Nanobody design against the Yersinia pestis F1 operon regulator

The target was the AraC/XylS-type helix-turn-helix domain of the F1 operon positive regulatory protein from Yersinia pestis.

Target sequence: NSIIQYIEENLESKFINIDCLVLYSGFSRRYLQISFKEYVGMPIGTYIRVRRASRAAALLRLTRLTIIEISAKLFYDSQQTFTREFKKIFGYTPRQYRMI

Starting nanobody (VHH), 121 residues: QWQLVESGGGLVQAGGSLRLSCTASGRTISTNIIGWYRQTAGNEREWVAFIYPGGYTLYADSVKGRFTISRDNAKNTVYLQMNSLKPEDTAVYYCARGRVAYVPPSGFDYWGQGTPVTVSS

This is the structural model for those sequences.
Amino acid sequence: NSIIQYIEENLESKFINIDCLVLYSGFSRRYLQISFKEYVGMPIGTYIRVRRASRAAALLRLTRLTIIEISAKLFYDSQQTFTREFKKIFGYTPRQYRMI
Amino acid sequence: QWQLVESGGGLVQAGGSLRLSCTASGRTISTNIIGWYRQTAGNEREWVAFIYPGGYTLYADSVKGRFTISRDNAKNTVYLQMNSLKPEDTAVYYCARGRVAYVPPSGFDYWGQGTPVTVSS
């Protein structure tokens, strides 16, 4: 699916949200939300949020990038936002997750 | 090496409940994404529920409100509590482990053998 591929290829290139996908695809917001949820089985916003956190988890384990660098690379509003969102999903702060 | 073993499947009447278990041996799964998938004859596997290490959960629309995924780290086990079962829930249920780089609802790299569930009308 081209929307999924676009999201995956751009998590580190720019901030990805539904408006971004509207612009990329030329489809309406409503059509994207309905069709994505039907095809993937989850809301597109939820998918993006979980994928961003999962990419962060990979970077924490596979690279030496600092927490601030990962936060910036994945376009979180701040390191604080990144830490809060990551802990919500993975149960550890980014620093803790890297160490386990 | 380590293994995922599903259990708890069986035959149940519509409206009934079952609890499936997915137990890992050889490694802790507390830091893994664990998912349940199901497969009916002639169809591809479909995701049912995911649980993230922090307890964040996601459910397929078809099971939301009826199924609950949970984790008991002391027993190295993930459960799927299935309530208000319907004949369309009949399937072989698989437990799977996702590494952090994988994308739900796909990308799981370790699968159990599956446990069959039959819901009679």

The site comprised helices and adjoining loops, mainly from target Lys37 to Ser54 and from Lys87 to Tyr92, where hydrophobic and basic side chains lay together. Numbering is sequential along each chain and follows no antibody scheme. All structures and effects on binding were computed predictions, and none was measured. The starting nanobody had no reliably modelled position on the target.

The Ala101→His mutant, in CDR3, was expected to bind slightly less tightly than the starting design. Neither could be placed with confidence, so contacts offered no explanation.

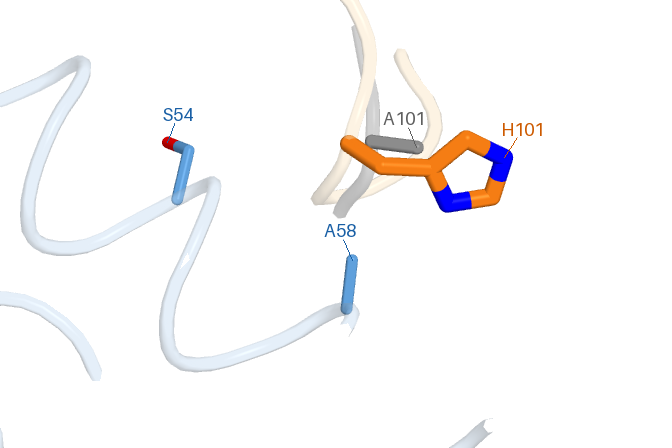
Ala101→His near target Ser54 and Ala58, with the old side chain gray, the new one orange and target residues blue. Throughout, dashed lines are the polar contacts of just the one model drawn; some don't hold up in repeat predictions, and the text doesn't count them.

Combining Tyr56→Leu in CDR2 with Ala101→Gln and Pro104→Gly in CDR3 was predicted to give less avid binding than the start. The pose stayed uncertain, and no single mutation could be blamed.

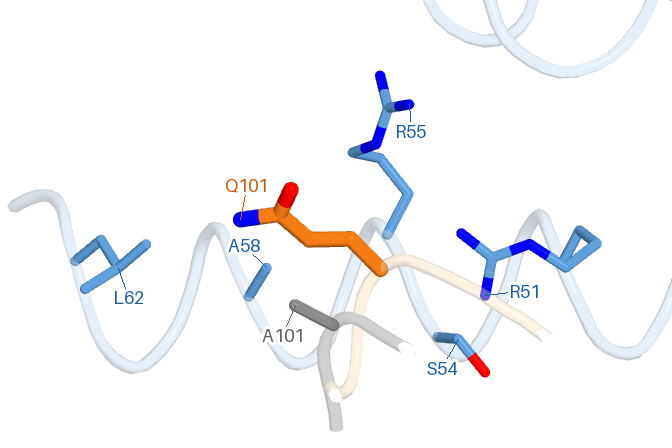
Ala101→Gln with target Arg51, Ser54 and Ala58.

With Tyr56→Ile alone, the nanobody was predicted to associate less readily than the start. Exchanging the aromatic ring for a branched aliphatic side chain left its placement unresolved.

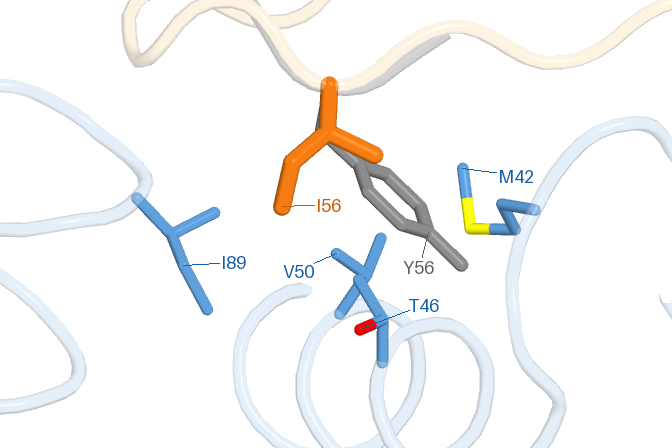
Tyr56→Ile with target Met42, Val50 and Ile89, the old binder overlaid on the new pose.

The mutant carrying Gly54→Gln and Tyr56→Gln in CDR2 and Val103→Glu in CDR3 had lower computed affinity than the start. These more polar loops also yielded no dependable interface.

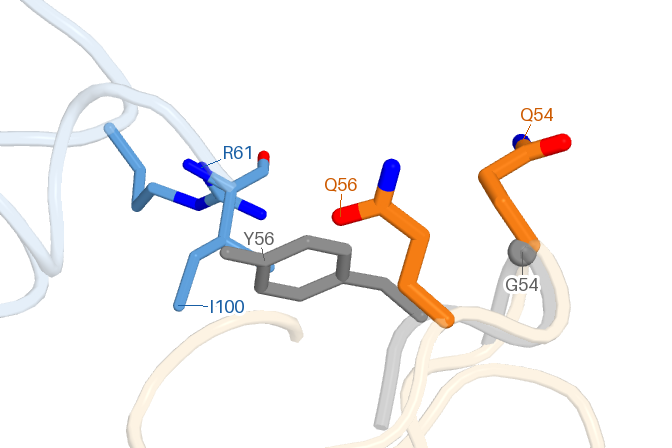
Tyr56→Gln and Gly54→Gln with target Arg61 and Ile100, the old binder overlaid on the new pose.

Together, Tyr52→Phe and Tyr56→Leu in CDR2 and Pro105→Arg in CDR3 were expected to tighten binding relative to the start. A credible pose emerged, with Phe52 against target Val50 and Ile89, and Leu56 against target Arg49 and Lys88. Phenylalanine plausibly suited that hydrophobic patch, while leucine could lie along the hydrocarbon stems of the basic side chains. Arg105 rested on target Tyr47 and Arg51, despite sharing the latter's positive charge. The credit could not be divided, and all three mutations were carried forward.

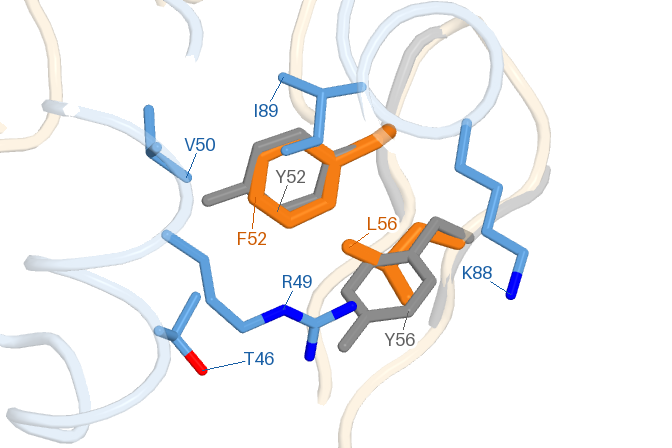
Tyr52→Phe and Tyr56→Leu with target Arg49, Val50, Lys88 and Ile89, the old binder overlaid on the new pose.

The Gly55→Tyr, Val103→Met and Arg105→Ile mutant was predicted to bind about as well as the best design so far. Tyr55, in CDR2, turned a glancing contact with target Lys88 into packing and a hydrogen bond between backbones. Met103 exchanged valine's light touch on target Met42 for a backbone hydrogen bond with target Arg51. Ile105 removed the charge repulsion but gave up arginine's packing, and binder Pro104 lost its hold on target Met42 and Val50. Gains and losses may have cancelled, and the mutations were not kept.

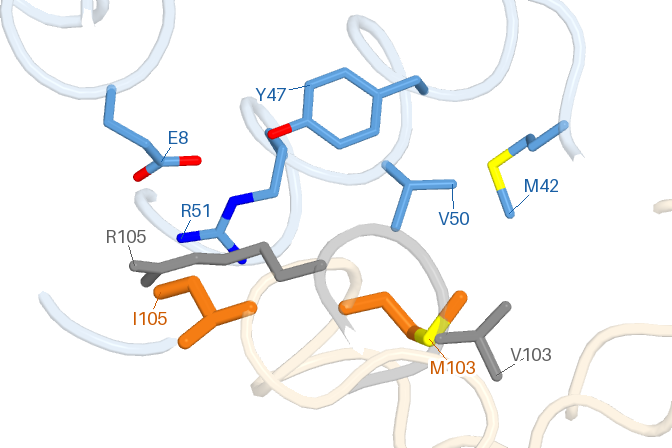
Arg105→Ile and Val103→Met with target Glu8, Met42, Tyr47 and Arg51.

With Ala101→Gln alone, the nanobody was predicted to associate far more readily than the best design so far. Alanine had only brushed target Arg51 and Ser54; glutamine did likewise and also grazed target Phe90. Elsewhere, the backbone of binder Leu56 gained a hydrogen bond to that of target Lys88. The longer side chain may have helped seat the loops, but these modest changes hardly explained so large a gain. Gln101 was retained.

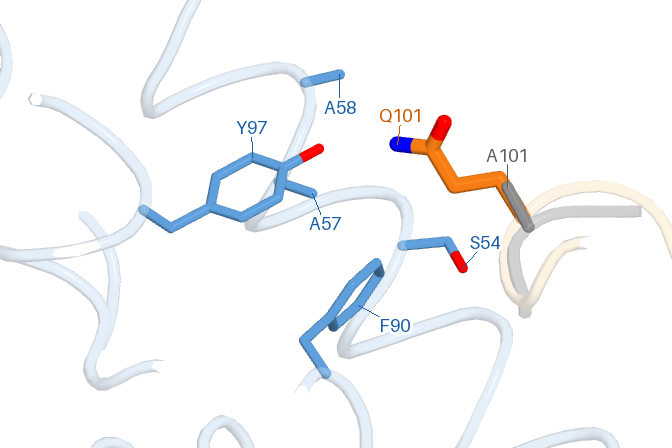
Ala101→Gln with target Ser54, Phe90 and Tyr97.

The reversion Leu56→Tyr sharply reduced computed affinity relative to the best design so far. Leucine had lain against target Arg49 and Lys88 and bonded to the Lys88 backbone, whereas tyrosine left no trustworthy pose. This isolated position 56 as important. The ring may have fitted poorly, although size alone seemed insufficient as a reason, since isoleucine had fared worse than tyrosine in the starting design.

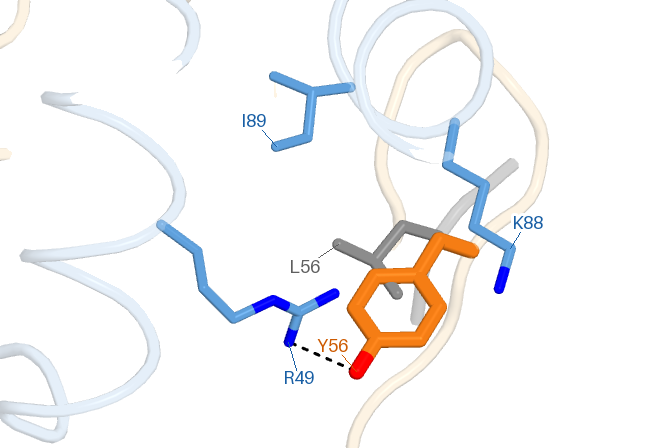
Leu56→Tyr with target Arg49, Lys88 and Ile89.

The Pro53→Phe mutant, in CDR2, was expected to bind about as tightly as the best design so far. Its packing shifted from target Phe90 to Gly91. Binder Arg105 gained a salt bridge with target Glu8, among other new CDR3 contacts, but binder Leu56 lost its packing against target Arg49 and its bond to Lys88. The trade appeared even, and proline stayed.

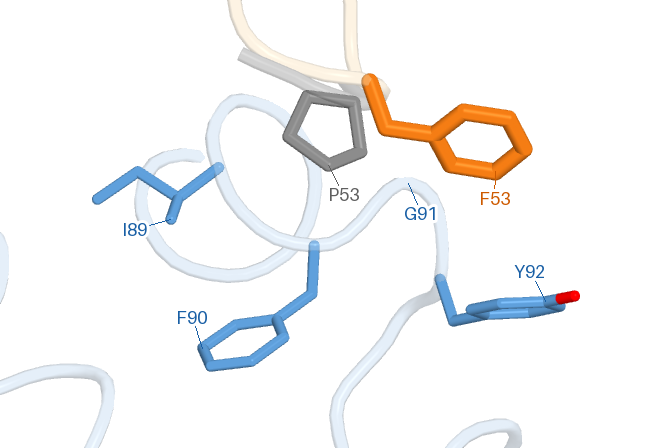
Pro53→Phe with target Phe90, Gly91 and Tyr92.

The CDR3 mutant Gln101→Ser, Pro104→Gly and Phe108→Met was predicted to bind less avidly than the best design so far. Pro104 had nestled against target Met42, Tyr47, Val50 and Arg51, while glycine only skimmed target Val40 and Met42. Ser101 gained a backbone hydrogen bond with target Arg51, and neither side chain at binder position 108 made lasting contact. Losing the previously helpful Gln101 may have contributed, but its effect was not separated here.

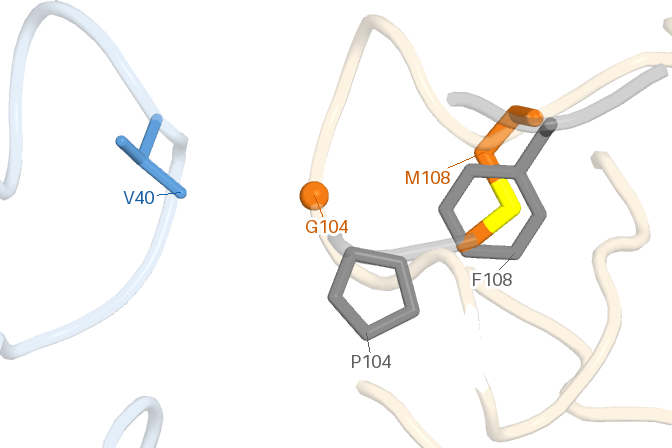
Pro104→Gly and Phe108→Met with target Val40, the old binder overlaid on the new pose.

With Pro104→Gly, Ser106→Gly and Phe108→Met, the nanobody was predicted to associate far less readily than the best design so far. Proline's packing again gave way to faint contacts, while binder positions 106 and 108 had no steady target partner before or after. Added glycines and a lost aromatic ring might together have loosened CDR3, something the contacts could not establish.

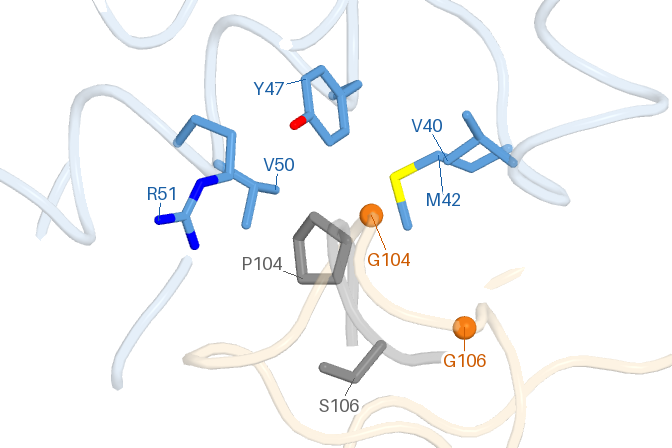
Pro104→Gly and Ser106→Gly with target Met42, Tyr47 and Arg51.

The CDR2 combination Phe52→Asp, Pro53→Val and Leu56→Tyr had much lower computed affinity than the best design so far. The replaced residues had covered target Arg49, Val50 and Lys88 through Phe90, and the mutant could not be reliably placed. A carboxylate would probably suit the hydrophobic patch poorly, but Tyr56 alone had already been enough to unsettle the pose.

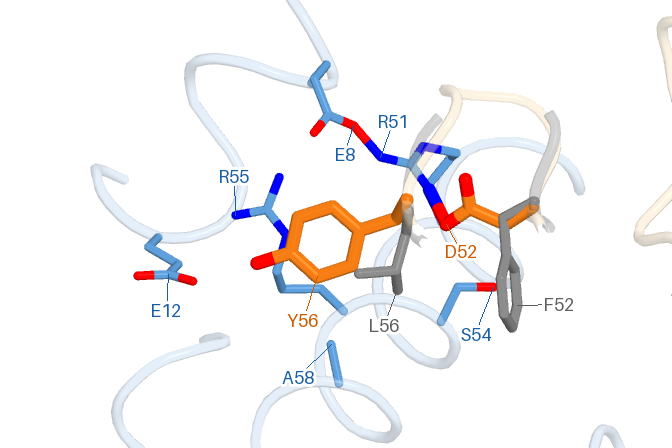
Leu56→Tyr and Phe52→Asp with target Arg51, Ser54 and Arg55, the old binder overlaid on the new pose.

The Gly54→Trp, Gln101→Val and Arg105→Trp mutant was expected to bind far less tightly than the best design so far. Previously, Gly54 had bonded to the backbone of target Lys88, Gln101 had made light contacts and Arg105 had leaned on target Arg51. No convincing pose remained. The bulky tryptophans or the loss of glutamine could each have been responsible.

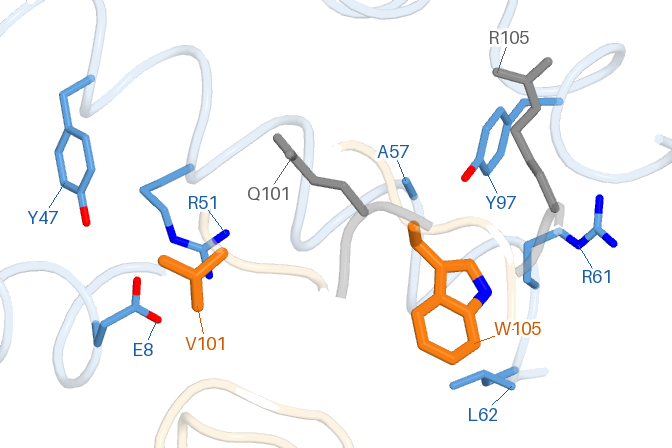
Arg105→Trp and Gln101→Val with target Tyr47, Arg51 and Tyr97, the old binder overlaid on the new pose.

Pairing Thr31→Asn in CDR1 with Pro104→Gly was predicted to give less avid binding than the best design so far. Asn31 just reached target Tyr92, where threonine had made no steady contact. Gly104 replaced proline's packing with a backbone hydrogen bond to target Tyr47. Binder Leu56 lost its contact with target Arg49 and its bond to Lys88, but Pro53→Phe had tolerated the same losses, so the cause remained unclear.

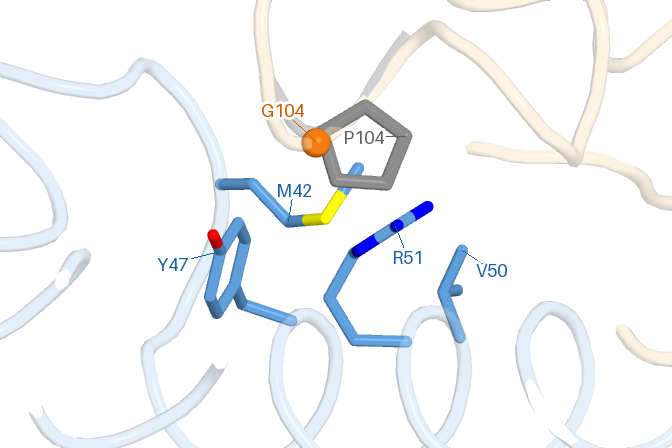
Pro104→Gly with target Met42, Tyr47, Val50 and Arg51.

With Pro104→Gly alone, the nanobody was predicted to associate about as readily as the best design so far. Glycine merely brushed target Val40 and Met42, but binder Val100 gained packing against target Ile89 and a backbone hydrogen bond with target Ser54, perhaps in compensation. Proline's packing thus appeared dispensable, suggesting that the earlier losses with Gly104 depended on the accompanying mutations. This mutant was not adopted.

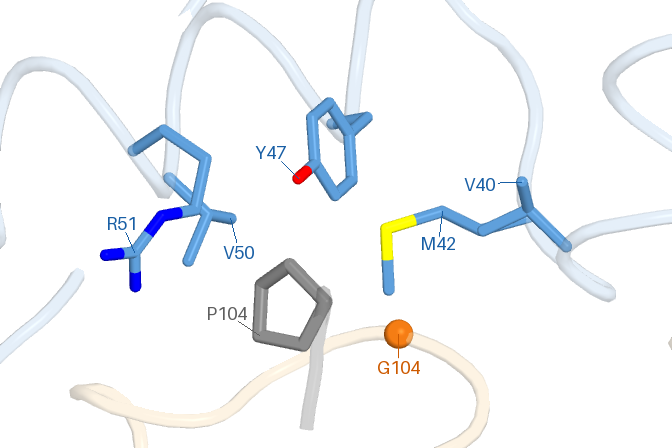
Pro104→Gly with target Val40, Met42 and Tyr47.

Gly54→Gln alone greatly lowered computed affinity relative to the best design so far. Glycine had joined its backbone to that of target Lys88 through a hydrogen bond, and glutamine left the whole pose uncertain. This part of CDR2 probably needed glycine's small size or its unusual range of backbone angles.

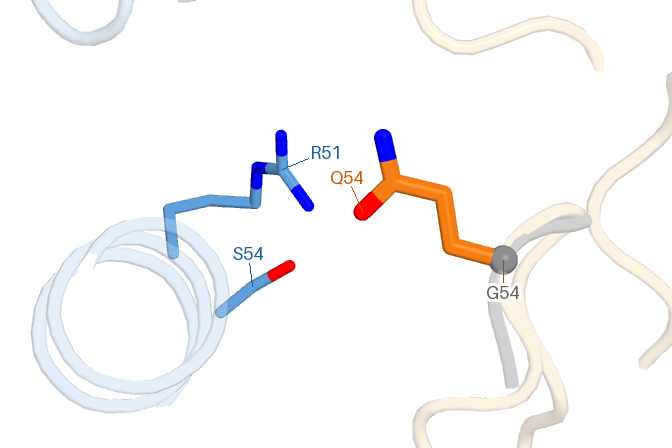
Gly54→Gln with target Arg51 and Ser54, the old binder overlaid on the new pose.

The mutant combining Leu58→Asp in CDR2 with Pro104→Gly was expected to bind more tightly than the best design so far. Leucine had rested against target Thr46, whereas aspartate formed a hydrogen bond with it, plausibly a better match for that polar residue. Gly104 kept only a light touch on target Tyr47. Binder Gly55 gained a backbone bond to target Lys88, binder Leu56 settled against target Ile89, and binder Gln101 gained a backbone bond with target Arg51. Since Gly104 alone had been neutral, the comparison pointed to Asp58, at least alongside that glycine. Both mutations were kept.

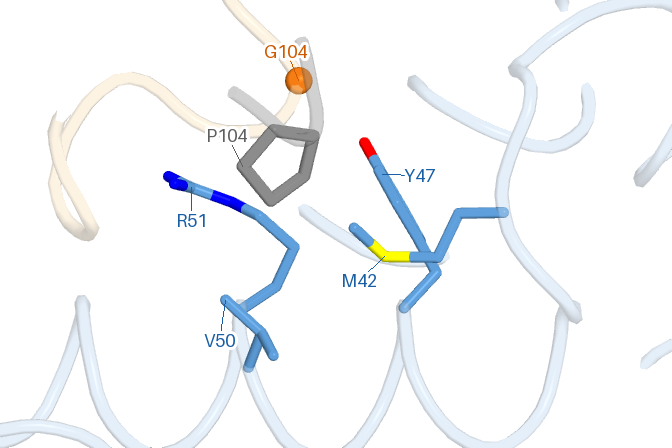
Pro104→Gly with target Met42, Tyr47, Val50 and Arg51.

That mutant was the best design overall, carrying Tyr52→Phe, Tyr56→Leu, Leu58→Asp, Ala101→Gln, Pro104→Gly and Pro105→Arg. It was predicted to bind far better than the start, with moderate confidence in its interface.

Final sequence: QWQLVESGGGLVQAGGSLRLSCTASGRTISTNIIGWYRQTAGNEREWVAFIFPGGLTDYADSVKGRFTISRDNAKNTVYLQMNSLKPEDTAVYYCARGRVQYVGRSGFDYWGQGTPVTVSS

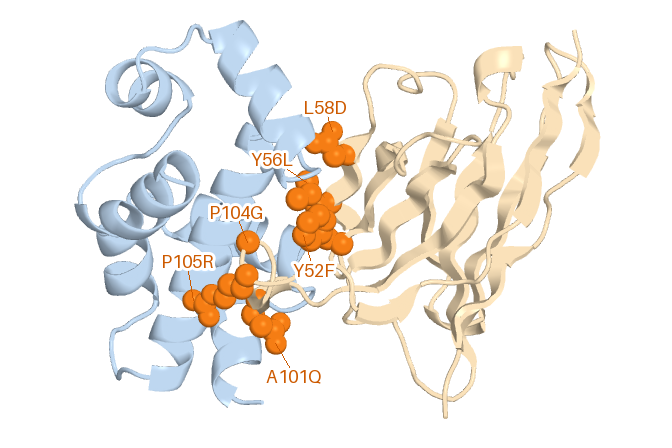
The whole final complex, with the target pale blue, the binder pale orange and side chains that differ from the start as orange spheres.

The predictions favored an interface centered on CDR2. Its hydrophobic Phe52 covered target Val50 and Ile89, and its Pro53 met target Phe90, though phenylalanine was tolerated at 53. Binder Gly54, Gly55 and the aliphatic Leu56 bonded to the backbone of target Lys88, while a polar Asp58 served target Thr46. In CDR3, the predictions favored glutamine at 101, with the nonpolar Val100 on target Phe90 and Val103 on target Met42, Tyr47 and Val50. The binder's aromatic Trp47 covered target Lys37 and Pro43, and its Phe50 met target Met42, although neither was varied. Binder position 104 accepted proline or glycine, and Arg105, still near the like charge of target Arg51, was never shown to be necessary. The predictions most clearly disfavored tyrosine at binder position 56 and glutamine in place of Gly54, and gave weaker warnings against a charge at 52 or several loosening changes in CDR3 at once.